A nanobody against the molybdopterin synthase catalytic subunit

A tryptophan on a surface strand is the most distinctive feature of this site on the catalytic subunit of a bacterial molybdopterin synthase. It is broad, aromatic and largely nonpolar, and a tyrosine in a nearby loop extends the greasy surface. Beside them runs a helix with both acidic and basic residues. The binder is a nanobody, a single antibody domain that reaches its target mainly through three loops, CDR1 to CDR3. Every structure and every effect on binding described here was computed; none was measured.

Target sequence: MKVRLVRGPIDVAEMRARALSPNDGAVSVFEGAVRAEGDPDPIVALEYSAYEEMAIREMEKIREEALGRFAASDVLLVHRLGRLEVGEVSVAVVVAAPHRDAAFAACRFAIDELKAKAPIWKKEIRRGGGGAWVEPVEGA

Starting nanobody: EVQLVESGGGLVQAGESLRLSCAASGSTSSIFAGGWYRQPPGKQREGVAAIADGSTPVYAESVKGRFAISKANAKNTVYLQMNSLRPEDTAVYYCKVFIGGRFYWGQGTQVTVSS

Residues are numbered sequentially along each chain as shown. In the starting model, binder Phe32 (CDR1), Phe98 and Phe103 (both CDR3) packed against target Trp121. Binder Ala33, Gly34, Gly35 and Lys96 made backbone hydrogen bonds to target Tyr51. Ala50 in CDR2 packed on Tyr51 and Met54, while framework residue Glu61 formed a salt bridge with target Lys61. Each variant below carried one mutation and was compared with the running best, which at first was the starting nanobody.

1. The mutation p.Ser55Gly lay in CDR2, where the serine only grazed target Pro136. The variant was predicted to improve binding and became the running best. Gly55 made only a slight contact with target Glu135. So small a change in contacts does not explain the gain, though the smaller residue may ease the fit of the loop.

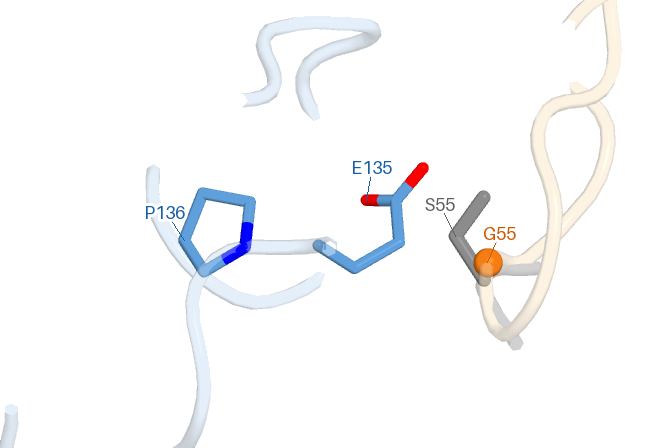
Close-up of p.Ser55Gly near target Glu135 and Pro136, with the old side chain in gray, the new one in orange and target residues in blue. These views use one predicted model apiece and draw its polar contacts as dashes; the description keeps to bonds found in a majority of the models.

2. Also in CDR2, p.Ala52Ile replaced a small side chain that lightly touched target Trp121 and Glu135. Predicted affinity was essentially unchanged, so the mutation was not carried forward. Ile52 packed against target Pro119 and Trp121, but binder Phe32 lost its contact with target Val134. The added nonpolar surface may have been offset by that loss.

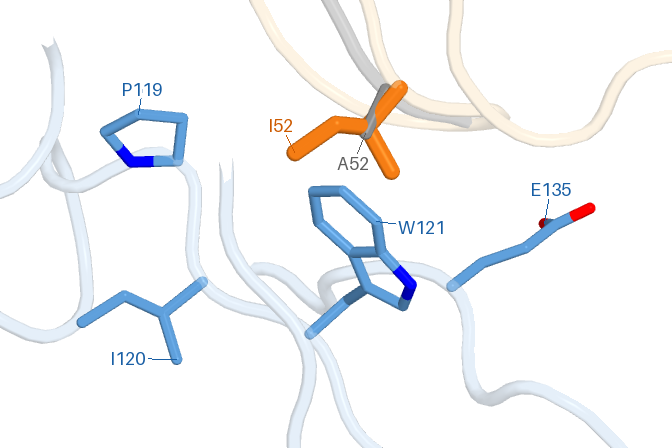
Close-up of p.Ala52Ile with target Pro119, Ile120, Trp121 and Glu135.

3. In CDR3, p.Phe98Thr changed an aromatic residue that packed on target Ser49, Trp121 and Trp133. The variant scored far below the running best, which stayed as it was. The model gave no trustworthy placement for Thr98, so its contacts are unknown. Threonine is smaller, more polar and has no ring to set against the two tryptophans, which probably accounts for the loss.

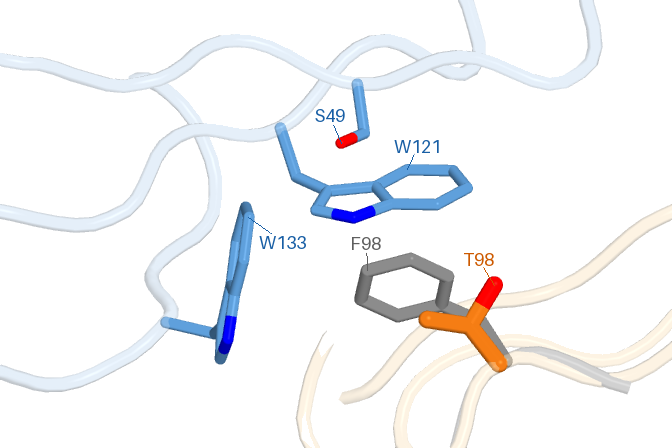
Close-up of p.Phe98Thr, laid onto the earlier design's pose, with target Ser49, Trp121 and Trp133.

4. At the same position, p.Phe98Leu put a nonpolar but non-aromatic side chain where phenylalanine had met Ser49, Trp121 and Trp133 of the target. The modelled interaction became much weaker, and the mutation was dropped. Again the new residue could not be placed reliably. Since leucine is greasy too, the result suggests that nonpolar character alone is not enough here and that the aromatic ring matters.

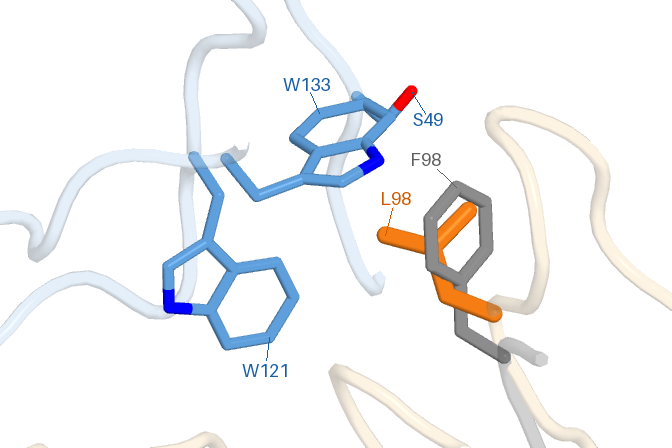
Close-up of p.Phe98Leu with target Ser49, Trp121 and Trp133.

5. The CDR1 mutation p.Gly34Leu added a sizeable side chain to a residue whose backbone hydrogen-bonded to target Tyr51. It was predicted to destabilize the complex severely, and the running best was retained. No dependable pose emerged for Leu34. The likely problem is bulk at a point where the backbone itself sits close to the target.

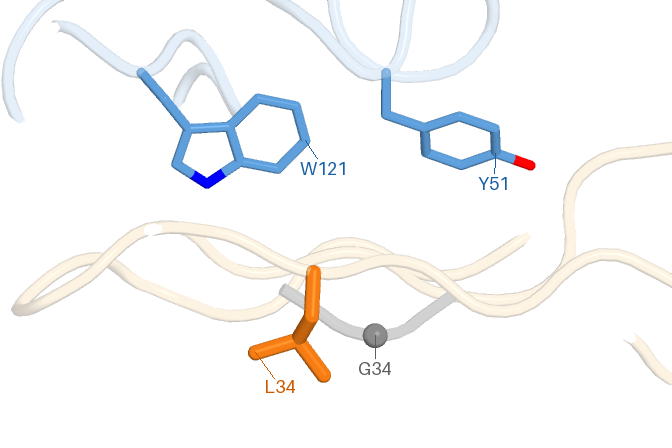
Close-up of p.Gly34Leu with target Tyr51 and Trp121.

6. In CDR2, p.Gly54Thr altered a glycine in slight contact with target Glu135. The variant was predicted to impair binding, and it was set aside. Thr54 touched Trp121 only lightly, while binder Gly47, a framework residue, lost its backbone hydrogen bond to target Glu53. The larger side chain may have shifted the binder a little, at the cost of that bond.

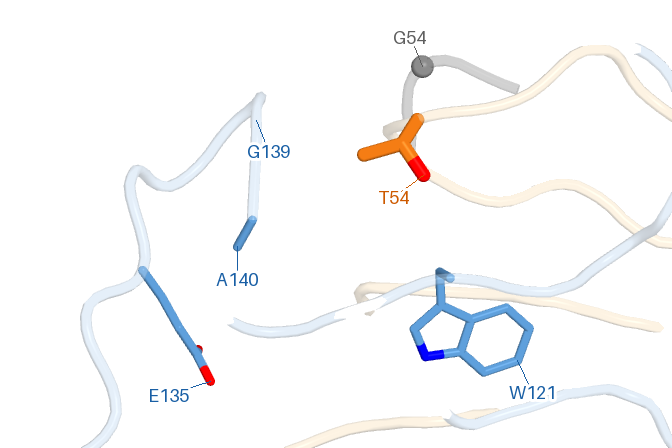
Close-up of p.Gly54Thr with target Trp121, Glu135, Gly139 and Ala140.

7. The mutation p.Phe32Trp exchanged one aromatic residue for a larger one in CDR1, where phenylalanine packed on target Trp121, Trp133 and Val134. Predicted affinity decreased greatly, leaving the running best in place. The modelled position of Trp32 was too uncertain to interpret. Aromatic character was kept, so the extra size is the more likely fault.

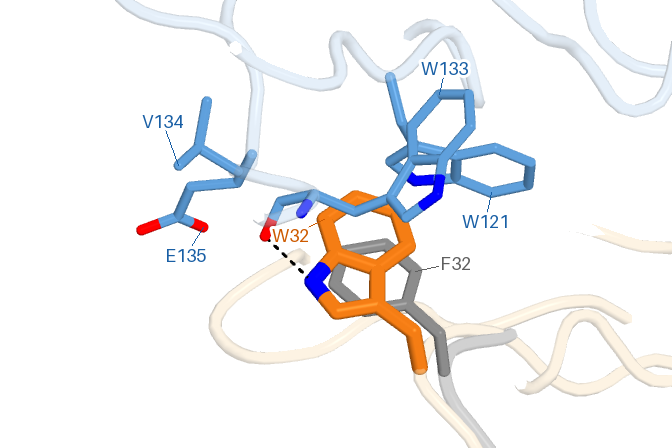
Close-up of p.Phe32Trp with target Trp121, Trp133, Val134 and Glu135.

8. Next in CDR1 came p.Gly35Phe, at another glycine whose backbone hydrogen-bonded to target Tyr51. The variant scored far below the running best and was not kept. Phe35 had no reliable placement. Although aromatic residues serve well elsewhere in this interface, a large side chain probably cannot be accommodated here.

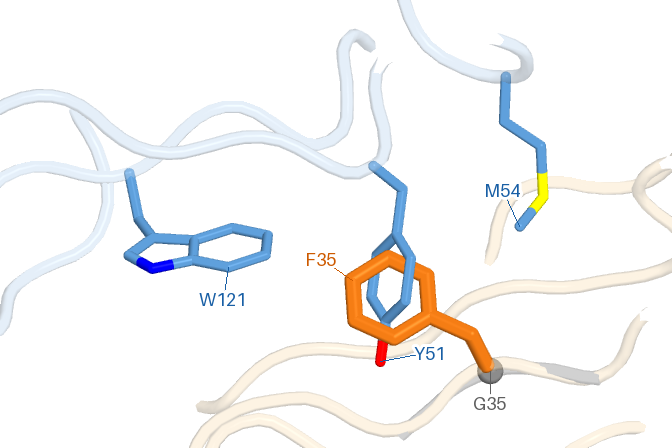
Close-up of p.Gly35Phe, laid onto the earlier design's pose, with target Tyr51, Met54 and Trp121.

9. With p.Gly35Glu, the same glycine, bonded through its backbone to Tyr51, gained a long, negatively charged side chain. This too was predicted to impair binding badly, and the running best did not change. The contacts of Glu35 could not be modelled with confidence. Size is the simplest reason shared with the phenylalanine variant, though charge may have added to it.

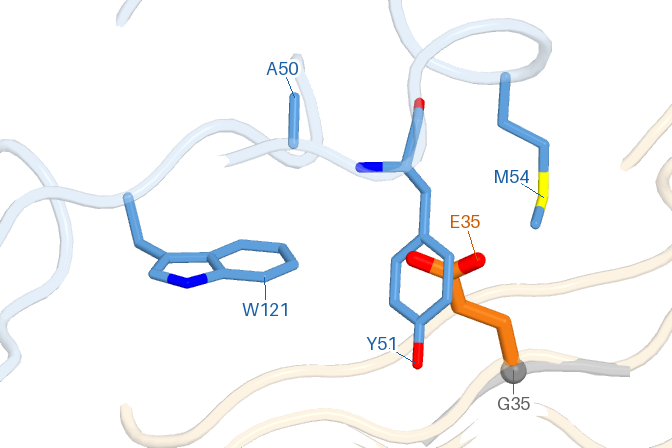
Close-up of p.Gly35Glu, laid onto the earlier design's pose, with target Ala50, Tyr51, Met54 and Trp121.

10. The CDR2 mutation p.Ala50Lys replaced a small residue that packed on target Tyr51 and Met54. The modelled interaction weakened drastically, so alanine stayed. The lysine's position was not resolved with any certainty. A long, charged side chain is a poor match for a small nonpolar contact, which likely explains the drop.

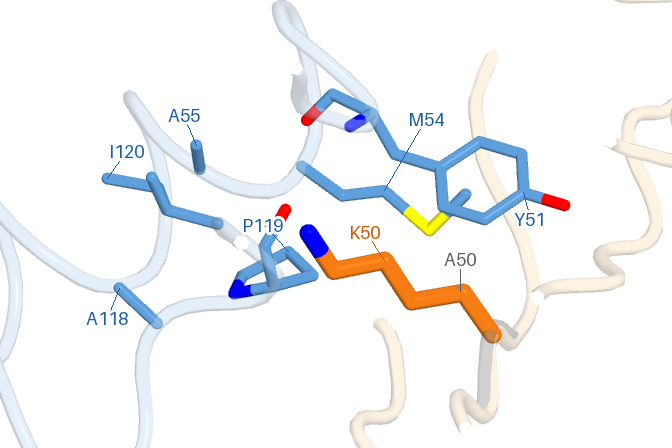
Close-up of p.Ala50Lys, laid onto the earlier design's pose, with target Tyr51, Met54, Ala55, Ala118, Pro119 and Ile120.

11. In CDR1, p.Ala33Gly removed just one methyl group. The alanine had packed on target Tyr51 and Trp121 and made a backbone hydrogen bond to Tyr51. Predicted affinity fell sharply, and the mutation was discarded. Gly33 gave no dependable pose. The methyl group probably fills a small but important space between the two aromatic residues, and glycine also makes a loop more flexible.

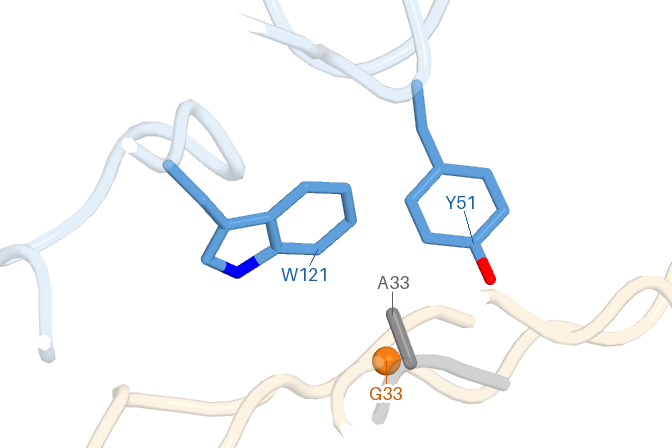
Close-up of p.Ala33Gly with target Tyr51 and Trp121.

12. At the edge of CDR2, p.Tyr59Asp changed an aromatic residue that made only slight contact with target Glu58 and Lys61. The variant scored level with the running best, which was left unaltered. Asp59 lightly touched Arg57, Glu58 and Lys61. Its negative charge would suit the two basic residues but not the glutamate, so the effects may roughly cancel.

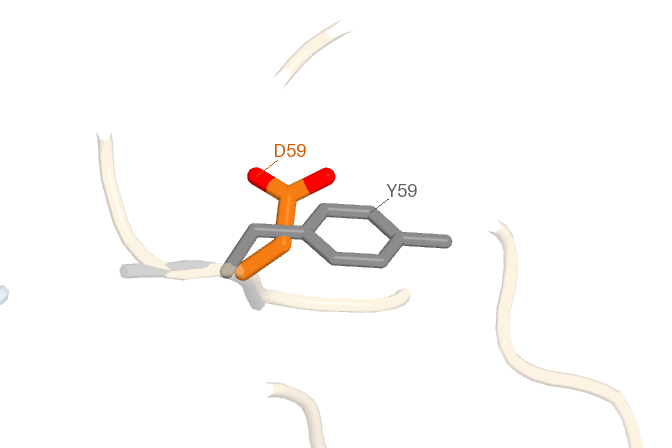
Close-up of p.Tyr59Asp, with no target residue close enough to be drawn.

13. The CDR2 mutation p.Asp53Ser replaced an acidic residue lying lightly against target Glu135. It was predicted to stabilize the complex, and the variant became the new running best, now carrying Gly55 and Ser53. The serine made slight contacts with Glu135 and Pro136. Removing one of two neighbouring negative charges is a plausible source of the gain.

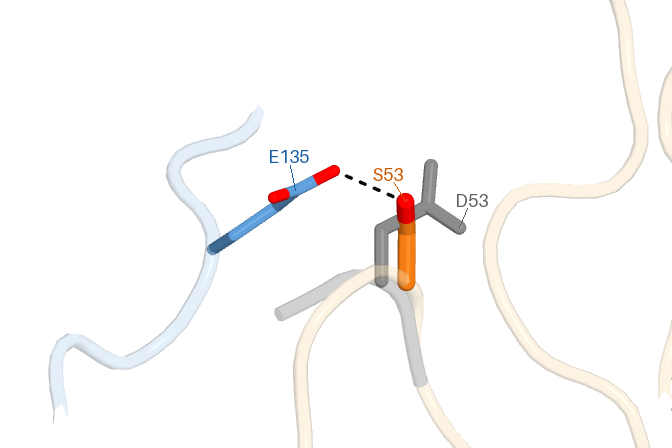
Close-up of p.Asp53Ser with target Glu135.

14. Nearby, p.Thr56Lys introduced a positive charge where threonine had only brushed target Ala116. The variant scored below the running best and was not adopted. This happened even though Lys56 formed a modelled salt bridge with target Glu138. The contacts do not explain the loss; one possibility is that holding a long, flexible side chain in place cost more than the bridge returned.

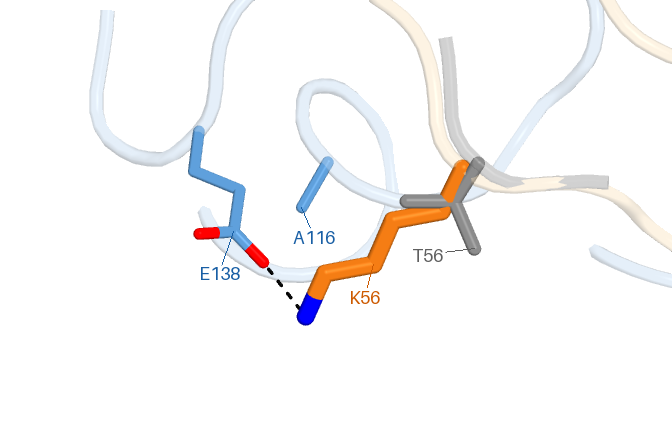
Close-up of p.Thr56Lys with target Ala116 and Glu138.

15. The mutation p.Ala52Ile was tried again, now beside Ser53 rather than Asp53. In this background, Ala52 packed on target Trp121. This time predicted affinity increased, and isoleucine was carried forward. Ile52 kept the packing on Trp121, while binder Val58 lost a contact with target Met54. A larger nonpolar side chain suits the tryptophan, but the contacts do not show why the benefit appeared only in this background.

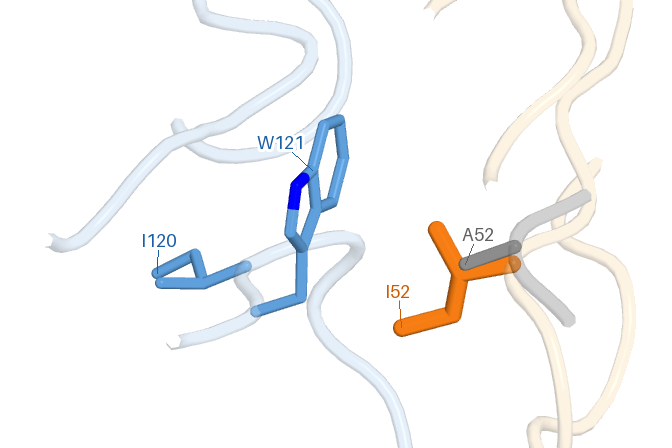
Close-up of p.Ala52Ile, in the background carrying Ser53, with target Ile120 and Trp121.

16. Returning to CDR1, p.Phe32Leu altered the phenylalanine that, in the running best, packed on target Trp121. The variant was predicted to bind far less well, and phenylalanine was retained. Leu32 still packed on Trp121 and also on Trp133, so the listed contacts do not account for the fall. Together with the tryptophan variant, it suggests that this spot is tuned to the size and shape of phenylalanine.

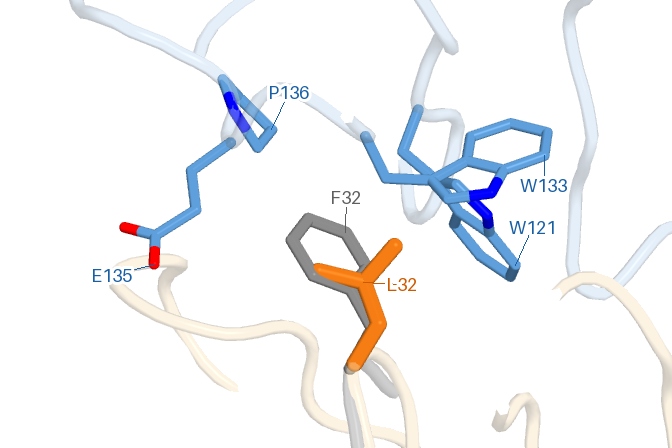
Close-up of p.Phe32Leu with target Trp121, Trp133, Glu135 and Pro136.

17. Finally, p.Gly35Asp placed a shorter acidic side chain on the CDR1 glycine whose backbone bonded to Tyr51. The complex was predicted to be strongly destabilized, and the running best stood. Asp35 could not be positioned reliably. As phenylalanine, glutamate and aspartate all failed in the predictions, the position seems to tolerate little beyond glycine.

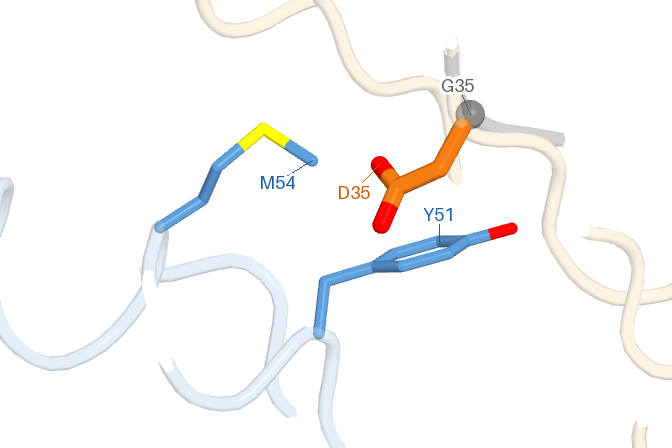
Close-up of p.Gly35Asp, laid onto the earlier design's pose, with target Tyr51 and Met54.

The overall best design therefore carried three mutations, p.Ser55Gly, p.Asp53Ser and p.Ala52Ile, all in CDR2. It scored far above the starting nanobody, and its interface was modelled with confidence.

Final nanobody: EVQLVESGGGLVQAGESLRLSCAASGSTSSIFAGGWYRQPPGKQREGVAAIISGGTPVYAESVKGRFAISKANAKNTVYLQMNSLRPEDTAVYYCKVFIGGRFYWGQGTQVTVSS

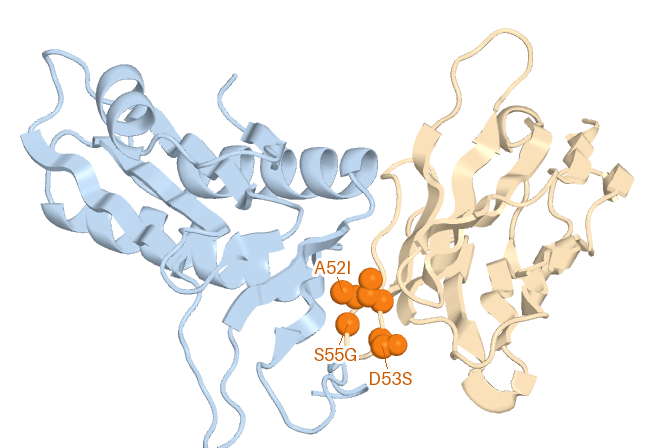
The whole final complex, with the target in pale blue, the binder in pale orange and the side chains that differ from the start as orange spheres.

What this target wants from a binder, as far as the predictions go, is a close nonpolar fit around Trp121 and Tyr51. They favor phenylalanine at binder positions 32 and 98. At 98, neither threonine nor leucine could replace it; at 32, neither the larger tryptophan nor the smaller leucine would do. Position 33 favors alanine over glycine, and position 50 favors a small nonpolar residue over lysine. Positions 34 and 35 are best left as glycine, where the backbone meets Tyr51 and every added side chain tried was heavily penalized.

The rim of CDR2 offers more freedom. Glycine at 55 and serine at 53 were favored, the latter perhaps because it keeps negative charge away from Glu135. Isoleucine at 52 helped once Ser53 was present, but not before. Threonine at 54 and lysine at 56 are better avoided, and the lysine shows that a new salt bridge need not improve predicted affinity. Position 59 accepted aspartate without a clear gain or loss.

Binder Tyr37, Gly47, Val58, Glu61, Lys96 and Phe103 also contribute modelled contacts, but they were never varied, so their importance remains an inference. Binder Lys64, close to target Lys61 and of like charge, is an untested place to look for improvement.